Student: The target is mouse TLD domain-containing protein 2 (Tldc2). Its site combines helical stretches and neighboring loops, with a mix of charged, aromatic and aliphatic side chains.

The target sequence is: MEDTLSGEEGEEEEEEEPAPAPAPQDPVEPQLTEASQVLGASEIKQLSLHLPPRVTGHPWSLVFCTSRDGFSLRRLYRQMEGHSGPVLLLLRDQDGQMFGAFSSSAIRLSKGFYGTGETFLFSFSPQLKVFKWTGHNSFFVKGDLDSLMMGSGSGQFGLWLDGDLYHGGSYPCATFNNEVLARREQFCIKELEAWVLS

The starting binder is a nanobody: EVQLLESGGGEVQPGGSLRLSCAASGFTFSDYEISWYRQAPGKQREWVSTIWSGGSTHYAESVKGRFTISRDNAKNTLYLQMSSLRAEDTAVYYCATGEYTLSGSTEVFTDYWGQGTLVTVKP

A model of the two together, with the target as the first chain:
């Protein structure tokens, strides 16, 4: 069982002693450009503590949400063009469960898996659980025209989203050793948001 | 090349009905999801409804139960049947789709939008 993300949020080698100069800004909470329809302030604060240090101080910019932009994976890819990431995907399903993923880079069409070990899955049930990279494989993100997958191994996906961005699934997978993210393996999305943290 | 042309807009009284059409050409219509969006004066454009290639549909909460999206793949036409119209439905309505192309080794999505058709629900 391996998890290279578990050593540090954001794959930091060490807690190097910071420079003595005072930091001009050291925000406790992330700055969102608009309100999330998926997570409240408490959940956002909890999740932000697990983000890699390189996103600290960067606002979260909403680049896609299903209620505004439509239930379409192809539209999500379109709105991701011009952005390099990193990305938070925040989901609320029809059962009211909140879960999602942090991707080290933008969500895009790809021929195979891409990303880095900064990538993780998370769920609130009701306590936040973060599923970091195990180190067993490098199957972080794969974007197809009609599906998006995060985490894989042995024929199962950690998080899978259909092209309609309404149907999805979650299974334990080797990449993250995650639990099922929703209440059941199959779920229907009520709202999906994609946030760029750069 | 790719063209989308909306029609069917006009003035209507509250509680009335309209049917919008979007004629599509220049792509294989049956293979693509296609959507309605609307933009009221001074507001951001918002999603209204989508119909996928397999025929499943989804609606914004503000229109669910009042609007019905449909498609006729033989005529390359998208429809939006609007009923129980309200003043807040006043907007320019657009149909939209996207095309995936491979330019060398680069994947490119291109958005296509119609020019819109105005729906006015008199107060």
């Amino acid at each position: 069982m391996e998890d290279t993300l578990s050593g540090e949020e954001g794959e930091e080698e060490e807690e190097e002693e910071p420079a003595p100069a005072p930091a001009p800004q050291d925000p406790v909470e992330p700055q969102l450009t608009e309100a999330s329809q998926v997570l409240g302030a408490s959940e956002i604060k909890q999740l932000s503590l697990h983000l890699p240090p390189r996103v600290t101080g960067h606002p979260w910019s909403l680049v896609f949400c299903t209620s505004r932009d439509g239930f379409s994976l192809r539209r999500l890819y379109r709105q991701m063009e011009g952005h390099s990431g990193p990305v938070l995907l925040l989901l609320r399903d029809q059962d009211g469960q909140m879960f999602g993923a942090f991707s080290s880079s933008a969500i895009r069409l790809s021929k195979g898996f891409y990303g880095t070990g900064e990538t993780f899955l998370f769920s609130f049930s009701p306590q936040l659980k973060v599923f970091k990279w195990t180190g067993h494989n490098s199957f972080f993100v794969k974007g197809d025209l009609d599906s998006l997958m995060m985490g894989s191994g042995s024929g199962q996906f950690g998080l899978w989203l259909d092209g309609d961005l309404y149907h999805g699934g979650s299974y334990p997978c080797a990449t993250f050793n995650n639990e099922v993210l929703a209440r059941r393996e199959q779920f229907c999305i009520k709202e999906l948001e994609a946030w760029v943290l750069s | 090349e790719v063209q989308l042309l909306e029609s069917g807009g006009g003035e209507v009284q509250p509680g009335g009905s309209l049917r919008l059409s979007c004629a599509a050409s220049g792509f294989t219509f049956s293979d693509y999801e296609i959507s309605w969006y609307r933009q009221a004066p001074g507001k951001q454009r918002e999603w209204v409804s989508t119909i996928w290639s397999g025929g499943s549909t989804h609606y914004a909460e503000s229109v669910k139960g009042r609007f019905t999206i449909s498609r006729d793949n033989a005529k390359n036409t998208l429809y939006l049947q609007m009923s129980s119209l309200r003043a807040e439905d006043t907007a320019v309505y657009y149909c939209a789709t996207g095309e995936y192309t491979l330019s060398g080794s680069t994947e490119v999505f291109t958005d296509y939008w119609g020019q819109g058709t105005l729906v006015t629900v008199k107060p």

How should I read the results?

Tutor: All structures and outcomes here are computed predictions, with no binding measured. Numbering runs sequentially along each chain, without an antibody scheme. Each trial is compared with the baseline, the best design so far.

Student: What does W52S do in the binder's CDR2?

Tutor: The starting design has no reliable placement on the target, so W52 has no assignable partners. The edit is expected to hurt. The placement stays uncertain with serine, so contacts cannot explain why.

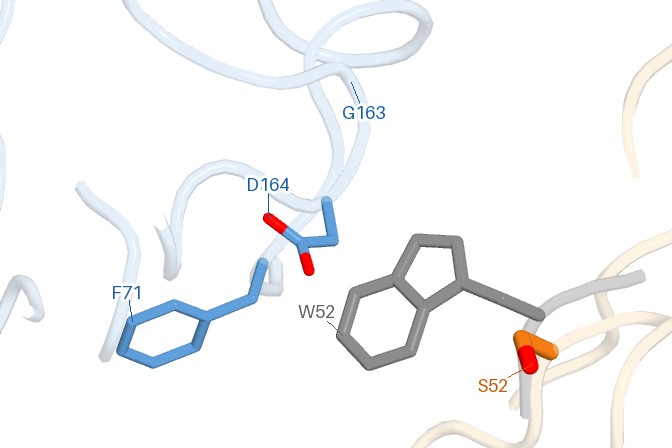
W52S near target F71, G163 and D164, with the old side chain gray, the new one orange and target residues blue. Throughout, dashed lines are the polar contacts of just the one model drawn; a bond that most other predictions lack is treated as absent in the text.

Student: And H58V, also in CDR2?

Tutor: The partners of H58 are likewise unknown. The predicted effect is negative, and the binder again lacks a trustworthy position from which to infer a reason.

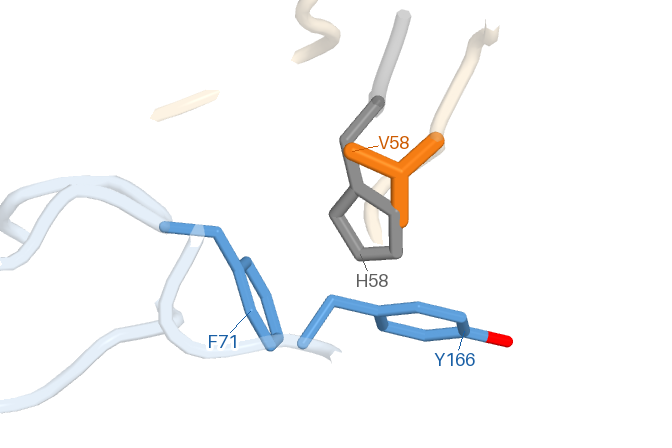
H58V beside target F71 and Y166.

Student: What about W52F?

Tutor: This swaps the same unplaced tryptophan for a smaller aromatic ring. It is computed to be unfavorable. No dependable contacts emerge, and the start remains the baseline.

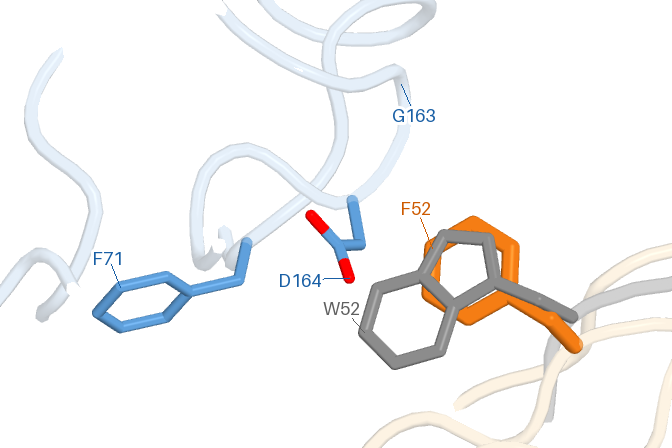
W52F with target F71, G163 and D164.

Student: And W52Y?

Tutor: Again W52 offers no contacts for comparison. The edit is predicted to stabilize the complex greatly and becomes the baseline. The binder now has a defined position, with Y52 resting against target D164 and hydrogen bonding to the backbone of target F71. Since phenylalanine lacks the hydroxyl and serine lacks the reach, the position probably needs a hydroxyl at the tip of a ring.

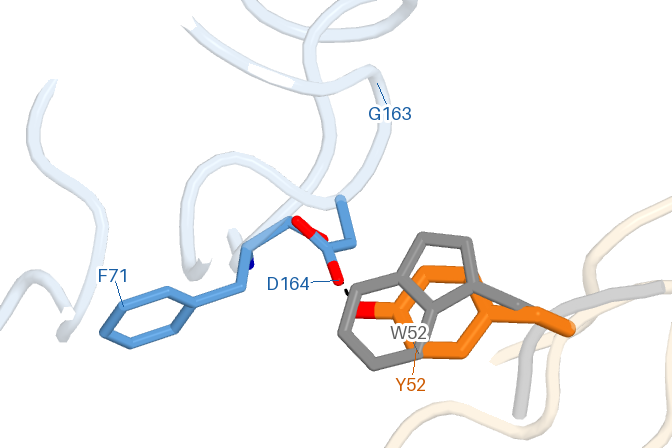
W52Y alongside target F71, G163 and D164.

Student: What happens with D111S in CDR3?

Tutor: D111 forms salt bridges with target R75 and R78 and lies against R78. Serine is predicted to weaken binding sharply. The binder loses its defined placement, plausibly because a small neutral residue cannot balance those arginines.

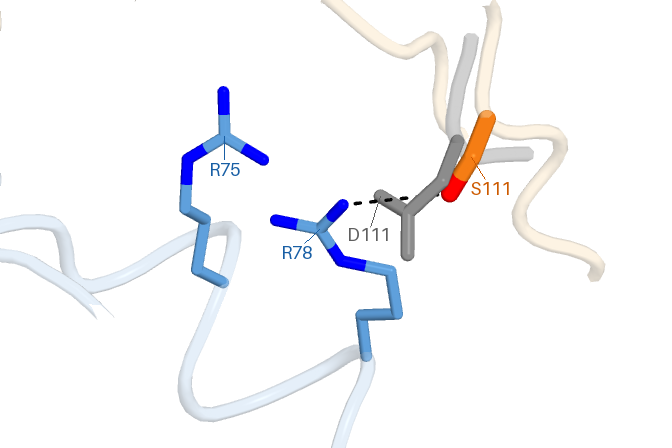
D111S next to target R75 and R78.

Student: How does F109E fare in the same loop?

Tutor: F109 nestles against target Y77, R78 and L109, while its backbone hydrogen bonds to target E81. The predicted effect is strongly negative. No reliable arrangement remains. Glutamate presumably cannot replace the ring's broad nonpolar surface, even with an arginine nearby.

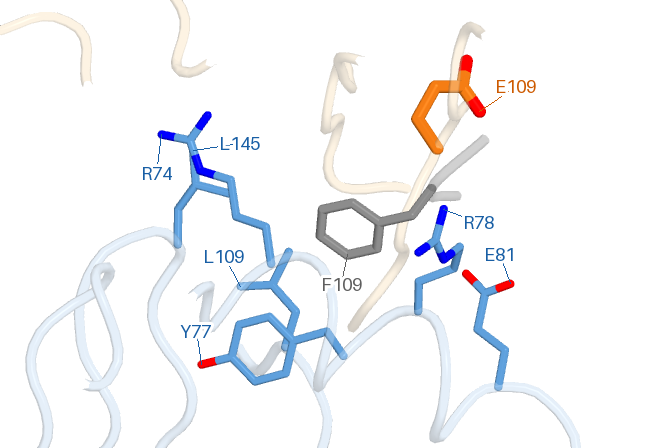
F109E among target R74, Y77, R78, E81, L109 and L145.

Student: And the shorter acid, F109D?

Tutor: It replaces the same ring against target Y77, R78 and L109, and is expected to hurt badly. The placement becomes uncertain. Aspartate offers even less surface, and burying its charge would likely be costly.

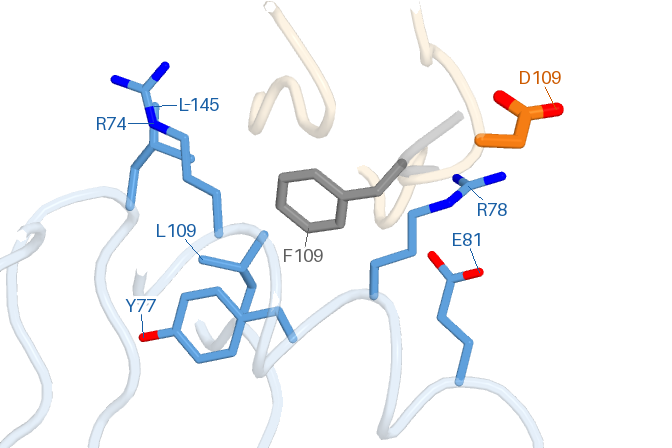
F109D with nearby target residues, including Y77, R78 and L109.

Student: What about a neutral side chain, F109Q?

Tutor: The ring's contacts with target Y77, R78 and L109 are again at stake. Glutamine is predicted to destabilize the complex severely. It too leaves the binder unplaced, suggesting that the shared problem is losing the hydrophobic ring, whatever the charge. The baseline keeps F109 and D111.

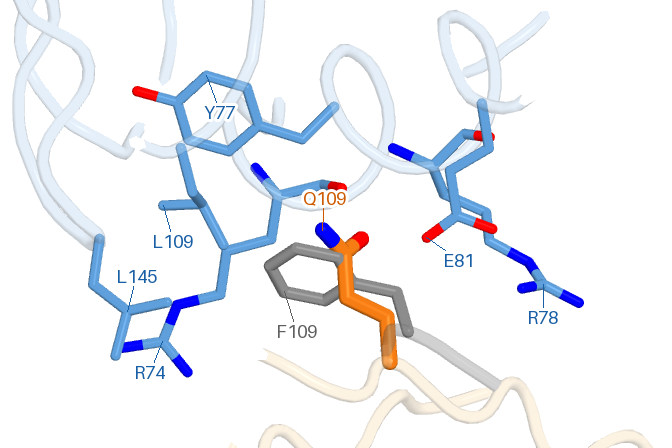
F109Q in the target region around Y77, R78 and L109.

Student: What does A96E do at the start of CDR3?

Tutor: A96 only grazes target R75. The edit is computed to be highly favorable and joins W52Y in the baseline. E96 makes salt bridges with target R74 and R75, and binder E33 and D111 also gain bridges to R74. The longer, acidic side chain seems to reach a basic patch that alanine left largely unused.

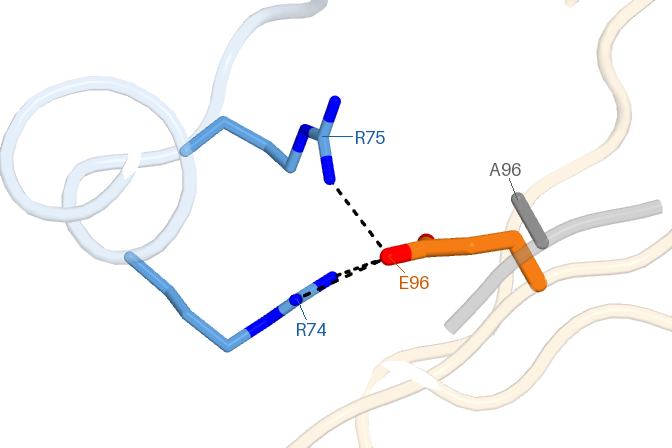
A96E beside target R74 and R75.

Student: And G98D, a little further along?

Tutor: G98 has only marginal contact with target R74. Aspartate is predicted to weaken binding. D98 lies against target R75 and forms a salt bridge with it, and binder E96 and F109 gain contacts. However, binder E33 and E96 lose their bridges to R74, and binder W47 leaves target D69. The new ion pair apparently does not repay the rearrangement.

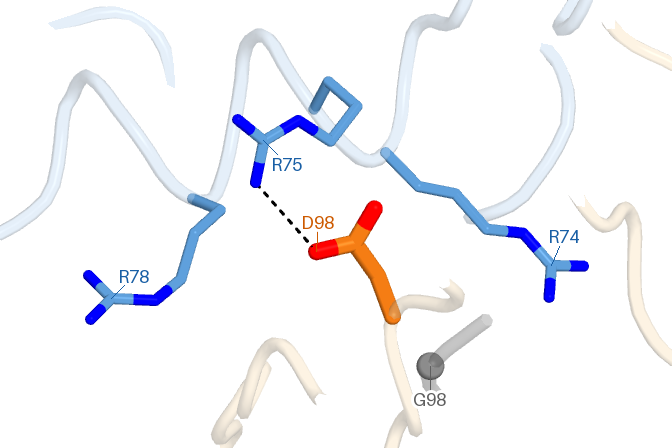
G98D near target R74, R75 and R78.

Student: How does G98N compare with the baseline?

Tutor: It replaces the same glycine at the edge of target R74, and is expected to hurt considerably. N98 presses against R74, but binder E33 and E96 again lose their bridges to that arginine, and binder H58 loses contact with target F71. A side chain here may disturb its neighbors even without a charge.

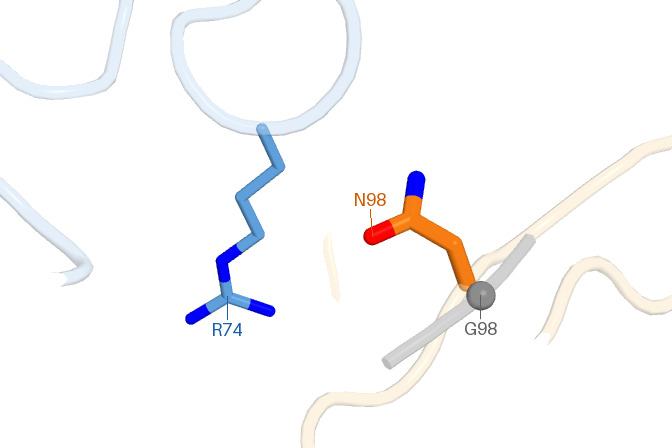
G98N next to target R74.

Student: And the smaller G98S?

Tutor: Glycine's faint contact with target R74 is again the reference. The edit is computed to be very unfavorable. S98 finds no lasting partner, the same bridges disappear, and binder R45 comes near the like-charged target R75. All three replacements suggest that the loop needs glycine's small size or flexibility, with aspartate's salt bridge perhaps offering partial compensation. G98 stays.

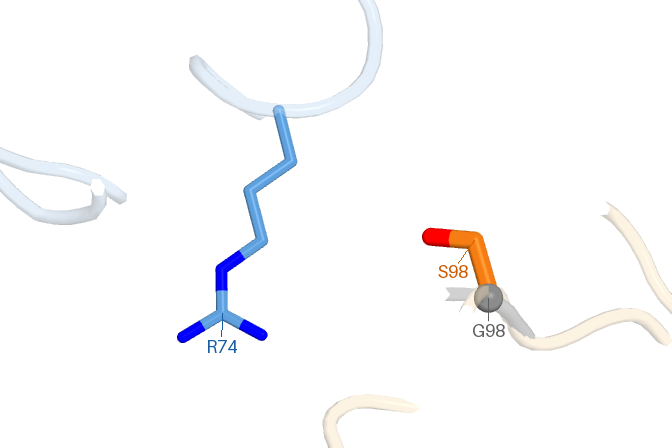
G98S shown with target R74.

Student: What happens with E96Y?

Tutor: E96 pairs with the charges of target R74 and R75. Tyrosine is predicted to strengthen binding and replaces it in the baseline. Y96 lies against R75 and hydrogen bonds to it, although binder E33 and D111 lose their bridges to R74. Both glutamate and tyrosine supply a polar group beyond alanine's reach, and the ring may add useful packing. This also suggests that lost R74 bridges alone do not explain the G98 outcomes.

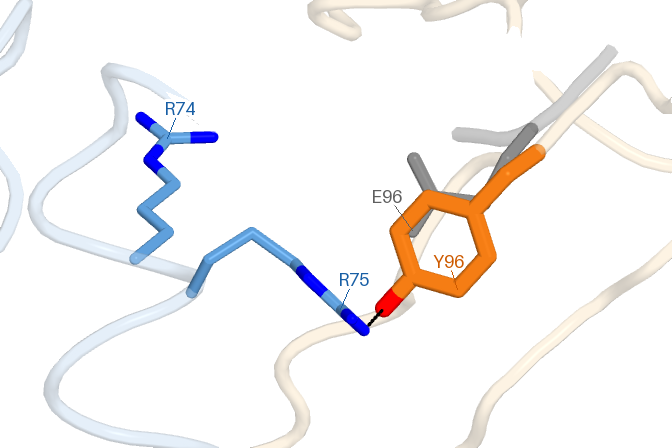
E96Y alongside target R74 and R75.

Student: And Y100M in CDR3?

Tutor: Y100 just brushes target L109 and L145. The predicted effect is slightly positive, and the edit is kept. M100 settles against target R74, Y77, L109 and L145. Flexible, nonpolar methionine probably follows this surface more closely than a rigid ring does.

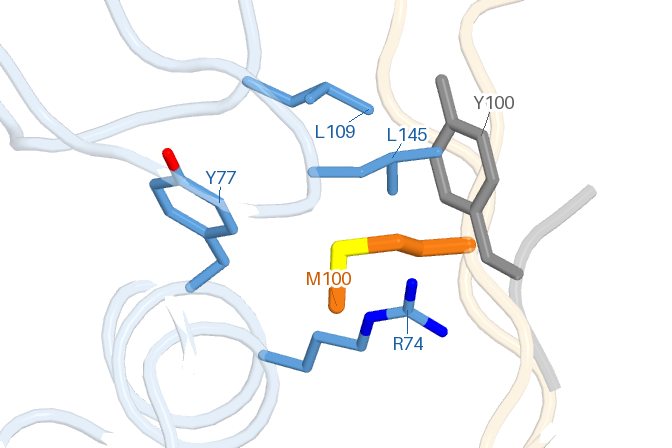
Y100M among target R74, Y77, L109 and L145.

Student: Which design is best overall?

Tutor: The one carrying W52Y/A96Y/Y100M. It is predicted to bind far better than the start, and its interface is modelled with confidence.

Its sequence is: EVQLLESGGGEVQPGGSLRLSCAASGFTFSDYEISWYRQAPGKQREWVSTIYSGGSTHYAESVKGRFTISRDNAKNTLYLQMSSLRAEDTAVYYCYTGEMTLSGSTEVFTDYWGQGTLVTVKP

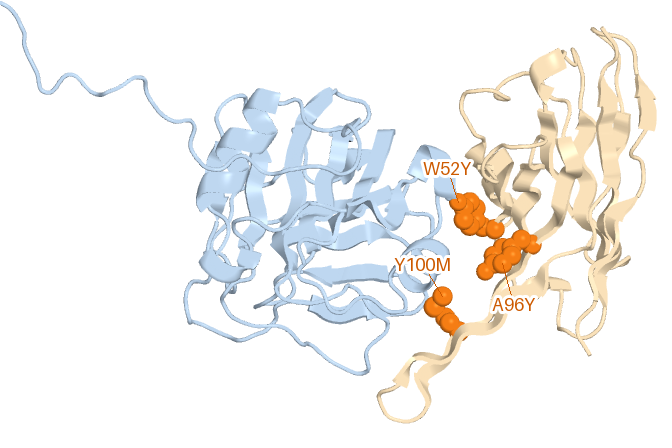
The final complex, with the target pale blue, the binder pale orange and side chains that differ from the start as orange spheres.

Student: So what does this target want from a binder?

Tutor: The predictions favor tyrosine at binder position 52, reaching the backbone of target F71, and an acid at 111, pairing with target R78. They favor a hydrophobic ring at 109 against target Y77 and R78. At 96 they prefer a long side chain with a polar tip for target R75, tyrosine more than glutamate. Methionine at 100 adds a small benefit beside target L109 and L145.

Other binder residues extend the modelled interface, including framework Y37 and W47 near target D69, and L102 and E107 against target L109, though no trial tests them.

The predictions argue against tryptophan, phenylalanine or serine at binder position 52, polar replacements for F109, removing the charge at 111, and adding a side chain at G98. Valine at 58 is also disfavored, though only tried before the binder has a defined position.